User: The target is a DUF4286 family protein from Myxococcia: MERGVMLVLSNATDASRLEEFNRWYDEIHVHEVLEVPGVVAATRYELDEDQMMPGDDGFGRRFLVVYELESEDLRSVRDAIRATSGQRSHSDLLELDPLPALAIFRRLGPRVEG
The starting binder is a 70-residue minibinder: NNSPVSEEIRAELVRKVMRYKREKKPTAKEFKSHALQVAADLSMQNGLSNAQAAQLRALARAVHKREFGQ

Computed backbone of the complex, before any changes:
């Protein structure tokens, strides 16, 4: 069993419609991604106003979703997400110019608790 | 990788957005949003690099400008 996460950093197209953007994301979009085999959980975050260093380093994006992945082969999850991209609902509230930043990270070891 | 996106993929973007314009008769804003959506989907489906995806977005913007002006 391989485990990892997919991080998606994104923006809304319209600051006056952030509630509508977040509602679409929370109620529709994440659930459609969760339907892909191997995508097992999602947690959404907003860039905090207080950062470790002066300035804002959300890499130009305000919102993050972390999808937890579990599969015999994480490549199959990636391929399924790629192949089904055009089948999910879309919203003009998601900024696509520039695109969201996506990255998949493979888990190195067990979760460490404090 | 900044290799040119293949003519086949570029042609598919154009075909899809022009079909959308013909069938749905969108406003300029609706057309641009849809064209960028098609560019994003084709980039994902074809495993394009970030630089190649930017080429498709530039094409989407160019088609929008051609069809709706400025």
């Amino acid at each position: 069993m391989e485990r990892g996460v997919m991080l998606v950093l994104s923006n809304a197209t319209d600051a006056s419609r952030l509630e509508e953007f977040n509602r679409w994301y929370d109620e529709i979009h994440v659930h459609e991604v969760l339907e892909v085999p191997g995508v097992v959980a999602a947690t959404r975050y907003e860039l905090d106003e207080d950062q470790m260093m002066p300035g804002d380093d959300g890499f130009g994006r305000r919102f993050l979703v972390v999808y937890e992945l579990e599969s015999e082969d994480l490549r199959s999850v990636r391929d399924a997400i790629r192949a089904t991209s055009g089948q999910r609902s879309h919203s003009d509230l998601l900024e696509l110019d520039p695109l969201p930043a996506l990255a998949i990270f493979r888990r190195l070891g067990p979760r460490v608790e404090g | 990788n900044n290799s040119p996106v293949s003519e086949e993929i570029r042609a598919e973007l154009v075909r899809k957005v022009m079909r959308y314009k013909r069938e749905k008769k969108p406003t300029a804003k609706e057309f641009k949003s849809h064209a960028l959506q098609v560019a994003a989907d084709l980039s994902m489906q074809n495993g394009l690099s970030n630089a190649q995806a930017a080429q498709l977005r530039a094409l989407a913007r160019a088609v929008h400008k051609r069809e709706f002006g400025q």
Where do they meet?

Expert: The binder's second and third helices lie against a target helix and the loop after it. On the second, L36 touches target D97, Q37 meets target H90 and L96, and A40 rests against target L96. Binder D41 hydrogen-bonds to target S85, and M44 contacts target R82 and S85. On the third, binder R57 and R61 form salt bridges with target D97. All structures and binding effects here are computed, not measured, and may be mistaken.

User: What does S33K/Q37L/Q45N do to the binder?

Expert: Predicted affinity decreases sharply. S33 and Q45 only graze the target, while Q37 sits against target H90 and L96. Leucine removes that side chain's polar end, but the mutant cannot be placed reliably, so the cause is uncertain.

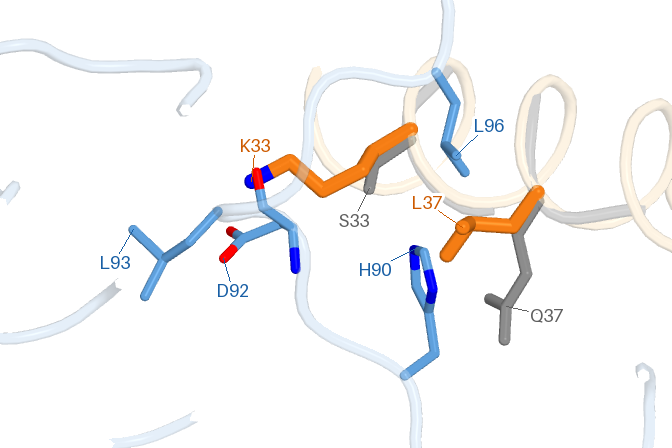
Binder Q37L and S33K, laid onto the earlier pose near target H90, D92 and L96, with old side chains gray, new ones orange and target residues blue. Only one of the repeated predictions is pictured each time, with dashes for its possible hydrogen bonds; the text follows the consensus of the predictions, so the two can differ.

User: And Q37R/A53E/R57I?

Expert: It gives a large predicted loss. Arginine brings length and charge to the spot beside target H90 and L96, glutamate adds charge near target L99, and isoleucine cannot form R57's salt bridge with target D97. No trustworthy pose emerges to separate these effects.

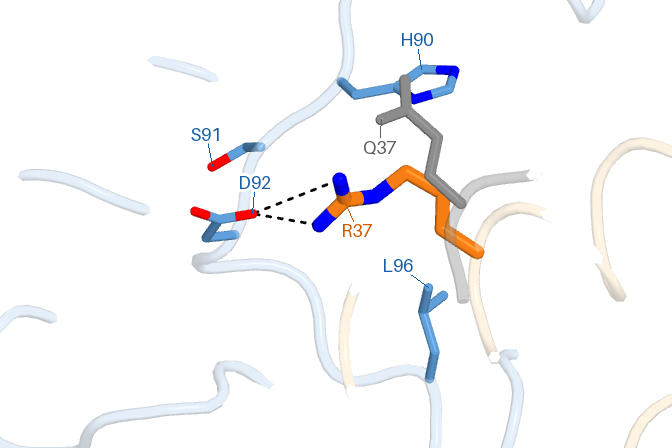
Binder Q37R with target H90, S91, D92 and L96.

User: What about L36M/A40L?

Expert: Predicted affinity decreases. M36 adds target L96 to its contact with D97, while L40 touches target L99 instead of L96. Binder R57 loses its salt bridge to target D97, and K32 forms one. The new side chains may alter how the helices sit against the loop.

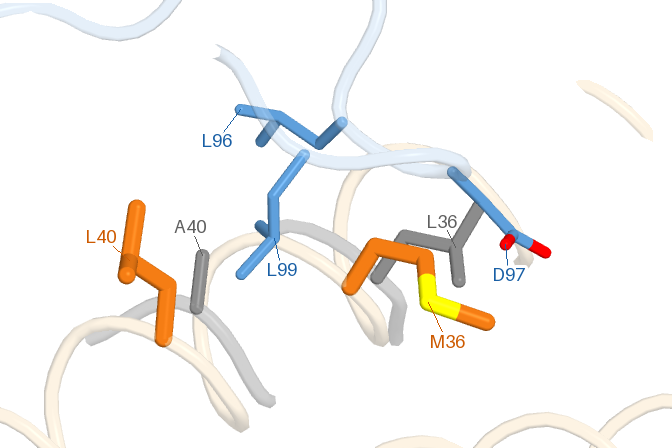
Binder L36M and A40L with target L96, D97 and L99.

User: How does S33E/M44T/R57M fare?

Expert: The predicted loss is large. Glutamate puts a negative charge near target D92, threonine shortens the side chain that reaches target R82 and S85, and methionine cannot pair with the charge of target D97. Any could matter, but the mutant's placement is too uncertain to tell.

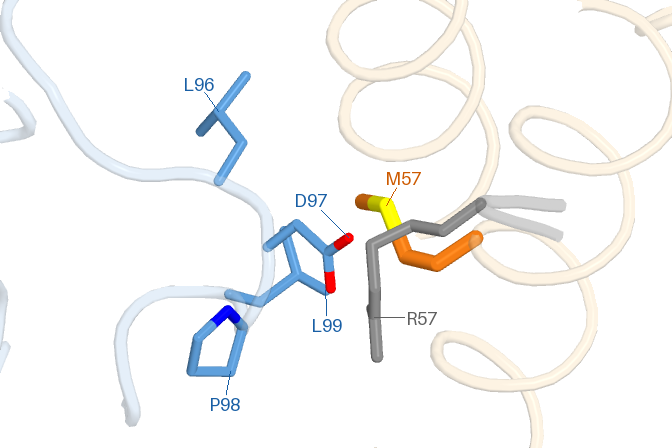
Binder R57M with target L96, D97, P98 and L99.

User: What happens with D41K/R61E?

Expert: Predicted affinity decreases steeply. Both substitutions reverse a charge. Lysine cannot accept a hydrogen bond from target S85 as D41 can, and glutamate at binder position 61 would be expected to repel target D97. Without a dependable pose, these remain inferences.

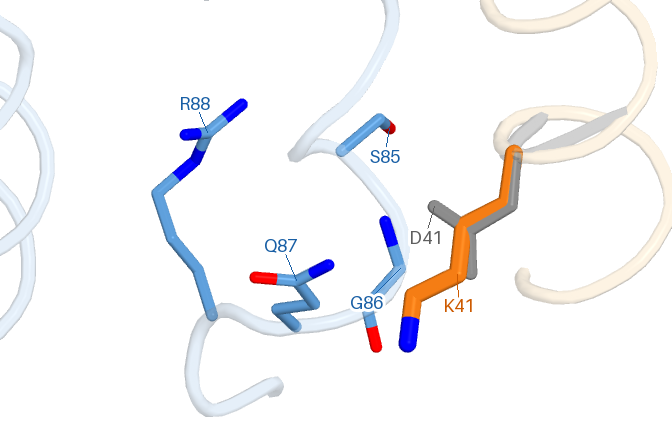
Binder D41K, laid onto the earlier pose near target S85 and G86.

User: And S33N/Q37H/N50Y?

Expert: Predicted affinity increases, and this mutant becomes the working design. N33 settles against target D92, which serine hardly reached. H37 keeps the contacts with target H90 and L96 and adds a hydrogen bond to the backbone of target S91. Y50 bonds to the backbone of target L102, where asparagine had no lasting partner. Binder D41 also gains a bond to target H90, though A40 loosens from target L96. Polar groups reaching exposed backbone plausibly help, but no substitution can be credited alone.

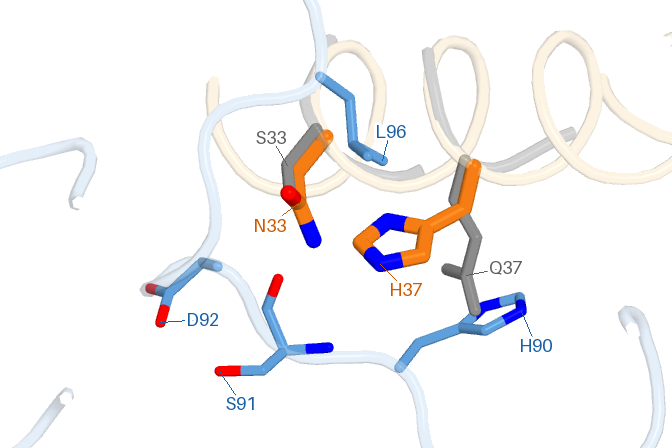
Binder Q37H and S33N with target H90, S91, D92 and L96.

User: What does N33R/Y50W do to that design?

Expert: It brings a large predicted loss. R33 forms a salt bridge with target D92, and W50 trades tyrosine's backbone bond for contact with target L99, A101 and L102. Meanwhile, binder D41 loses its hold on target S85 and G86, and H37 eases away from target S91. The new contacts may come at the expense of the second helix's fit.

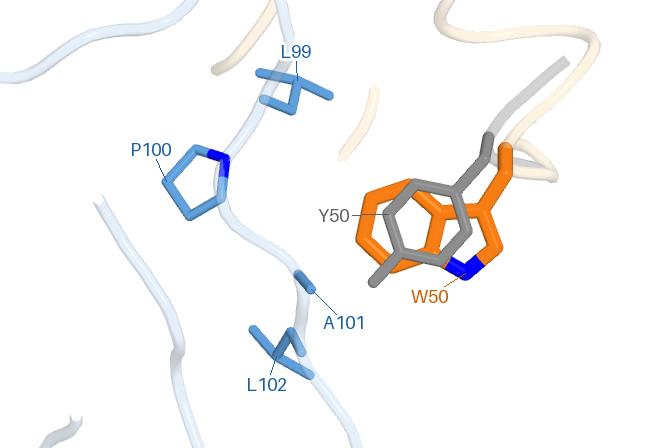
Binder Y50W with target L99, A101 and L102.

User: What about A40I/R57Q?

Expert: Predicted affinity decreases greatly. I40 presses against target L96 and L99, which alanine only brushes. Q57 exchanges the salt bridge with target D97 for a bond to the backbone of target L96, and binder L36 loses contact with D97. Crowding at position 40 is possible, though the contacts do not explain so large a change.

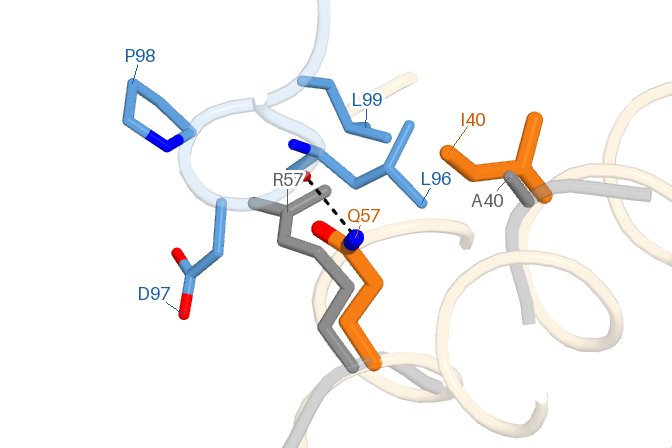
Binder R57Q and A40I with target L96, D97 and L99.

User: How about H34E/R57I?

Expert: This is a predicted gain, and both substitutions join the working design. E34 hydrogen-bonds to target H90, which H34 scarcely touched, and binder N33 gains a bond to that residue's backbone. I57 gives up the salt bridge but still lies against target D97. R57I also appeared in a mutant with a large predicted loss, so its setting seems to matter. Here the bonds around target H90 may be what helps.

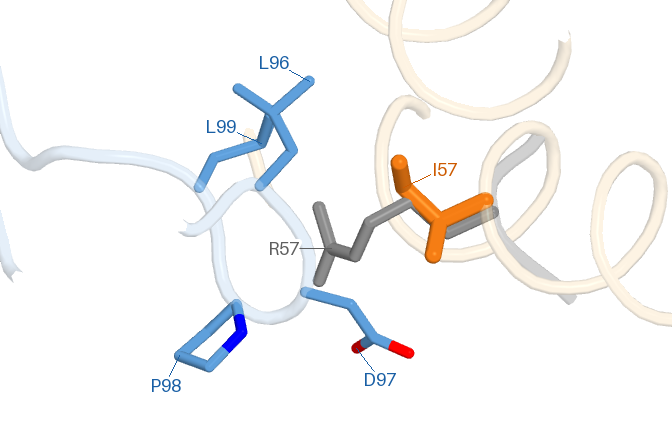
Binder R57I with target L96, D97, P98 and L99.

User: And A40K/M44Q/R61E?

Expert: The result is a large predicted loss. Lysine puts a long, charged side chain against hydrophobic target L96, glutamine makes the contact with target R82 and S85 more polar, and binder R61 again has its charge reversed beside target D97. No credible pose shows which matters most.

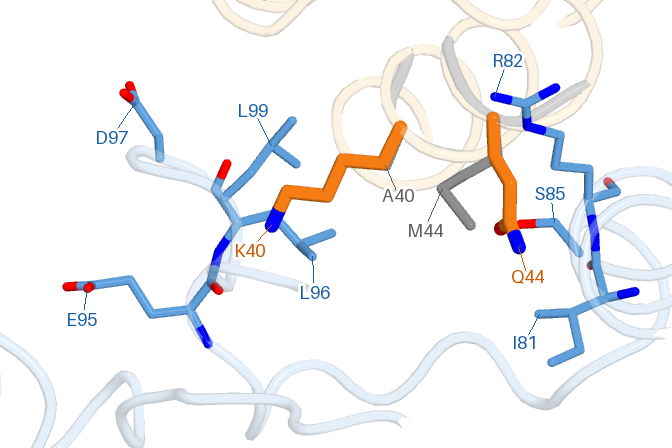
Binder M44Q and A40K, laid onto the earlier pose near target R82, S85 and L96.

User: What does A11S/Y50R/I57R do?

Expert: Predicted affinity decreases. Position 11, on the first helix, stays out of contact. R57 restores the salt bridge with target D97 and touches L99, but R50 only skims target L102, without tyrosine's backbone bond. Binder N33 also loses its bond to target H90. The restored salt bridge apparently does not offset the other changes.

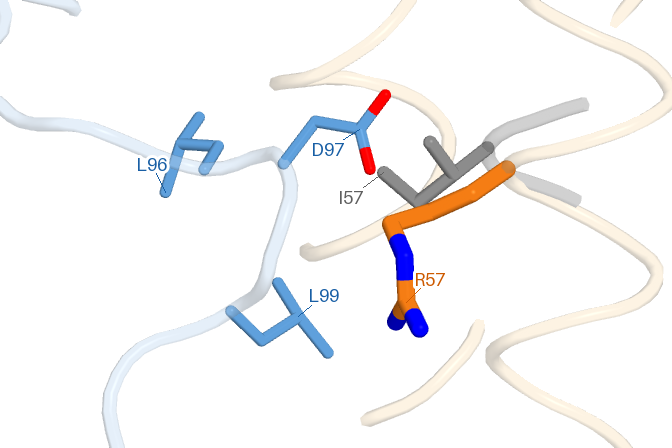
Binder I57R with target L96, D97 and L99.

User: What about N33G/L36F/A40G?

Expert: There is a large predicted loss. G33 loses asparagine's contacts with target H90 and D92, and binder E34 loses its bond to H90. F36 touches target L96 as leucine does, but G40 no longer reaches it. Glycine is flexible, so these substitutions may also weaken the second helix itself.

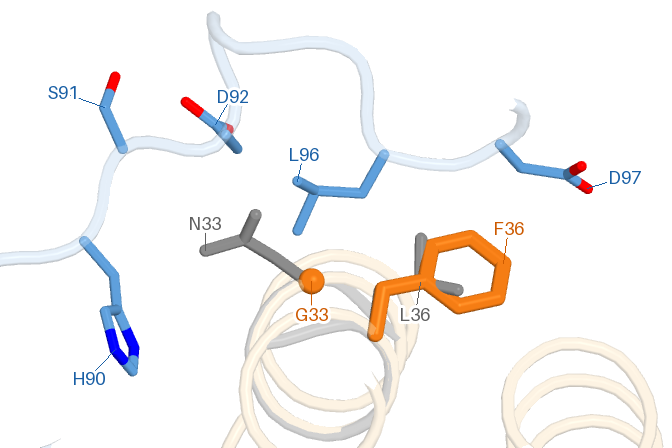
Binder N33G and L36F with target H90, D92 and L96.

User: How does E34D/Y50K compare?

Expert: Predicted affinity decreases. Aspartate keeps the charge but is a carbon shorter, and no longer bonds to target H90, suggesting that reach matters. K50 finds no stable partner in place of tyrosine's bond to target L102. Binder N33's bond to target H90 disappears too.

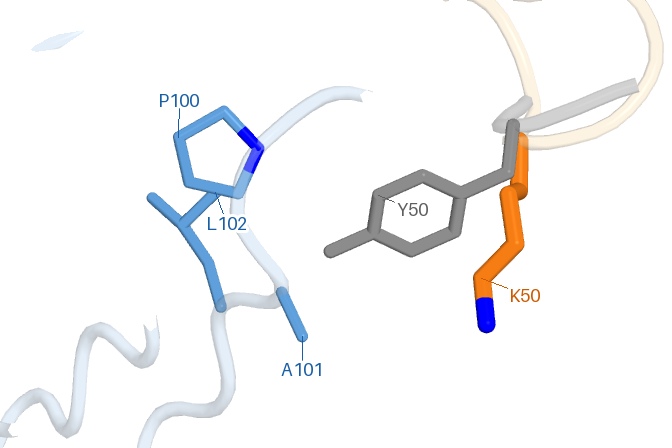
Binder Y50K with target P100, A101 and L102.

User: And D41S/Y50W?

Expert: That gives a predicted loss. S41 only brushes target S85 and G86, losing aspartate's bonds to S85 and H90. W50 again covers target L99, A101 and L102 without a backbone bond. Binder N33 and H37 lose their backbone bonds too, suggesting that the polar contacts along this helix support one another.

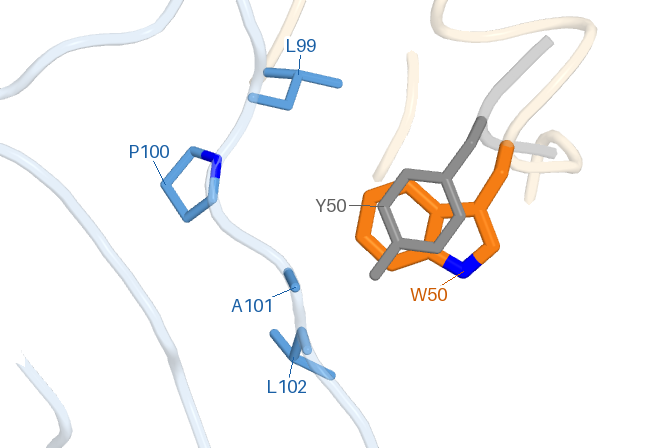
Binder Y50W with target L99, P100, A101 and L102.

User: What happens with H37L/Y50L?

Expert: Predicted affinity decreases sharply. L37 still contacts target H90 and L96, but its side chain cannot bond to the backbone of target S91. L50 makes no sustained contact. Binder N33 and E34 lose their bonds to target H90, and D41 its bond to S85. Hydrophobic contact seems a poor replacement for this network.

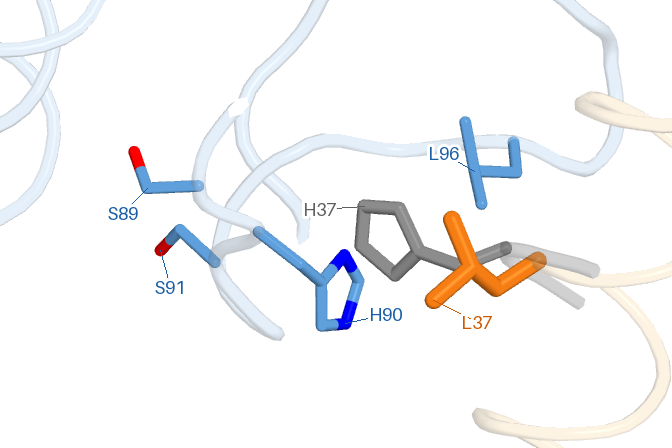
Binder H37L with target H90, S91 and L96.

User: What about A53G/A54Q?

Expert: Predicted affinity increases, making this the working design. G53, like alanine, only grazes target L99. Q54 reaches target P98 and L99 and bonds to the L99 backbone, where alanine had no regular contact. Binder Y50 leaves target L102, lies against L99, and hydrogen-bonds to that residue's backbone and to the target's R61. Glycine may make room for this arrangement, though neither substitution is tested alone.

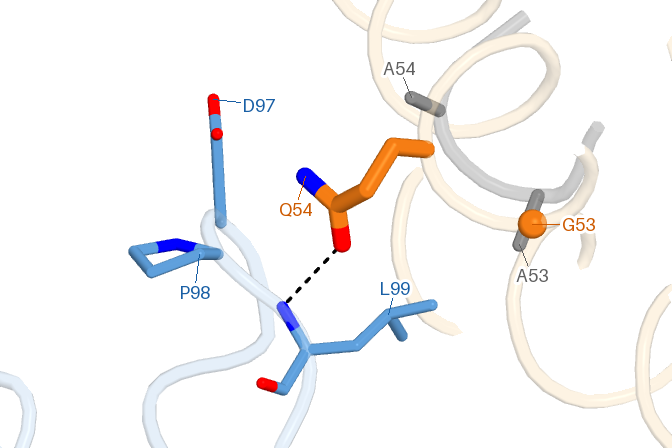
Binder A54Q and A53G with target D97, P98 and L99.

User: And H37L/G53M?

Expert: The predicted loss is large. L37 keeps contact with target H90 but loses L96 and the S91 backbone bond, while M53 makes no lasting contact. The binder shifts: K32 pairs with target D97, and N33 leaves target H90 and D92. Every mutant with L37 shows a large predicted loss, consistent with a need for hydrogen bonding there, though other substitutions always accompany it.

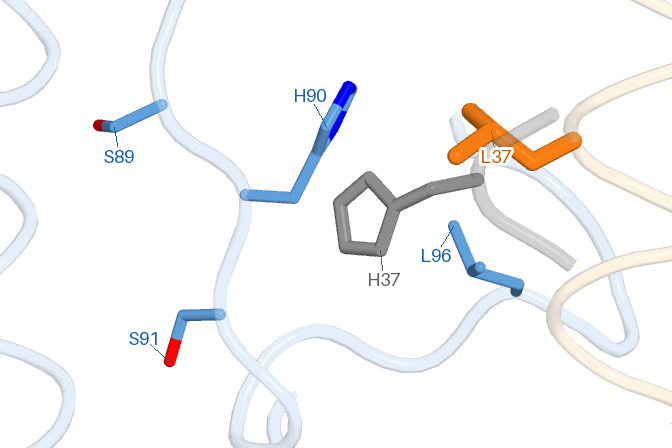
Binder H37L with target S89, H90, S91 and L96.

User: Which design comes out best, and what does this target want?

Expert: The best carries S33N/H34E/Q37H/N50Y/A53G/A54Q/R57I, with a confidently modelled interface and a large predicted gain over the start: NNSPVSEEIRAELVRKVMRYKREKKPTAKEFKNEALHVAADLSMQNGLSYAQGQQLIALARAVHKREFGQ

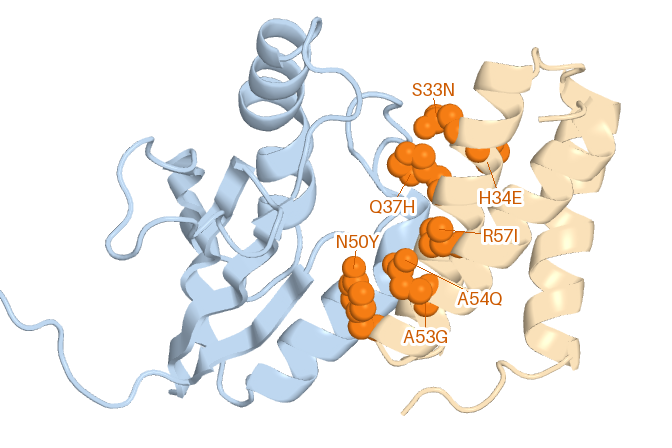
The whole final complex, with the target pale blue, the binder pale orange and side chains that differ from the start as orange spheres.

The predictions favor a polar network on the binder's second helix, with side chains of the right reach. N33 bonds to the backbone of target H90, E34 to H90, H37 to the S91 backbone, and D41 to S85 and H90. Alongside these, binder L36 and a small A40 rest against target L96, and M44 against target R82 and S85.

On the third helix, they favor Y50 and Q54, which both contact target L99 and bond to its backbone, with a small residue at 53. Binder I57 lies along target L96, D97 and L99, while binder R61 supplies the salt bridge to D97.

They disfavor mutants with leucine at binder position 37, bulk or glycine at 40, a shorter side chain at 34, reversed charge at 41 or 61, or a replacement for Y50. Because substitutions always come in groups, each preference is an inference. Added salt bridges or hydrophobic contacts bring no predicted gain in the mutants that also lose hydrogen bonds around target S85 and H90.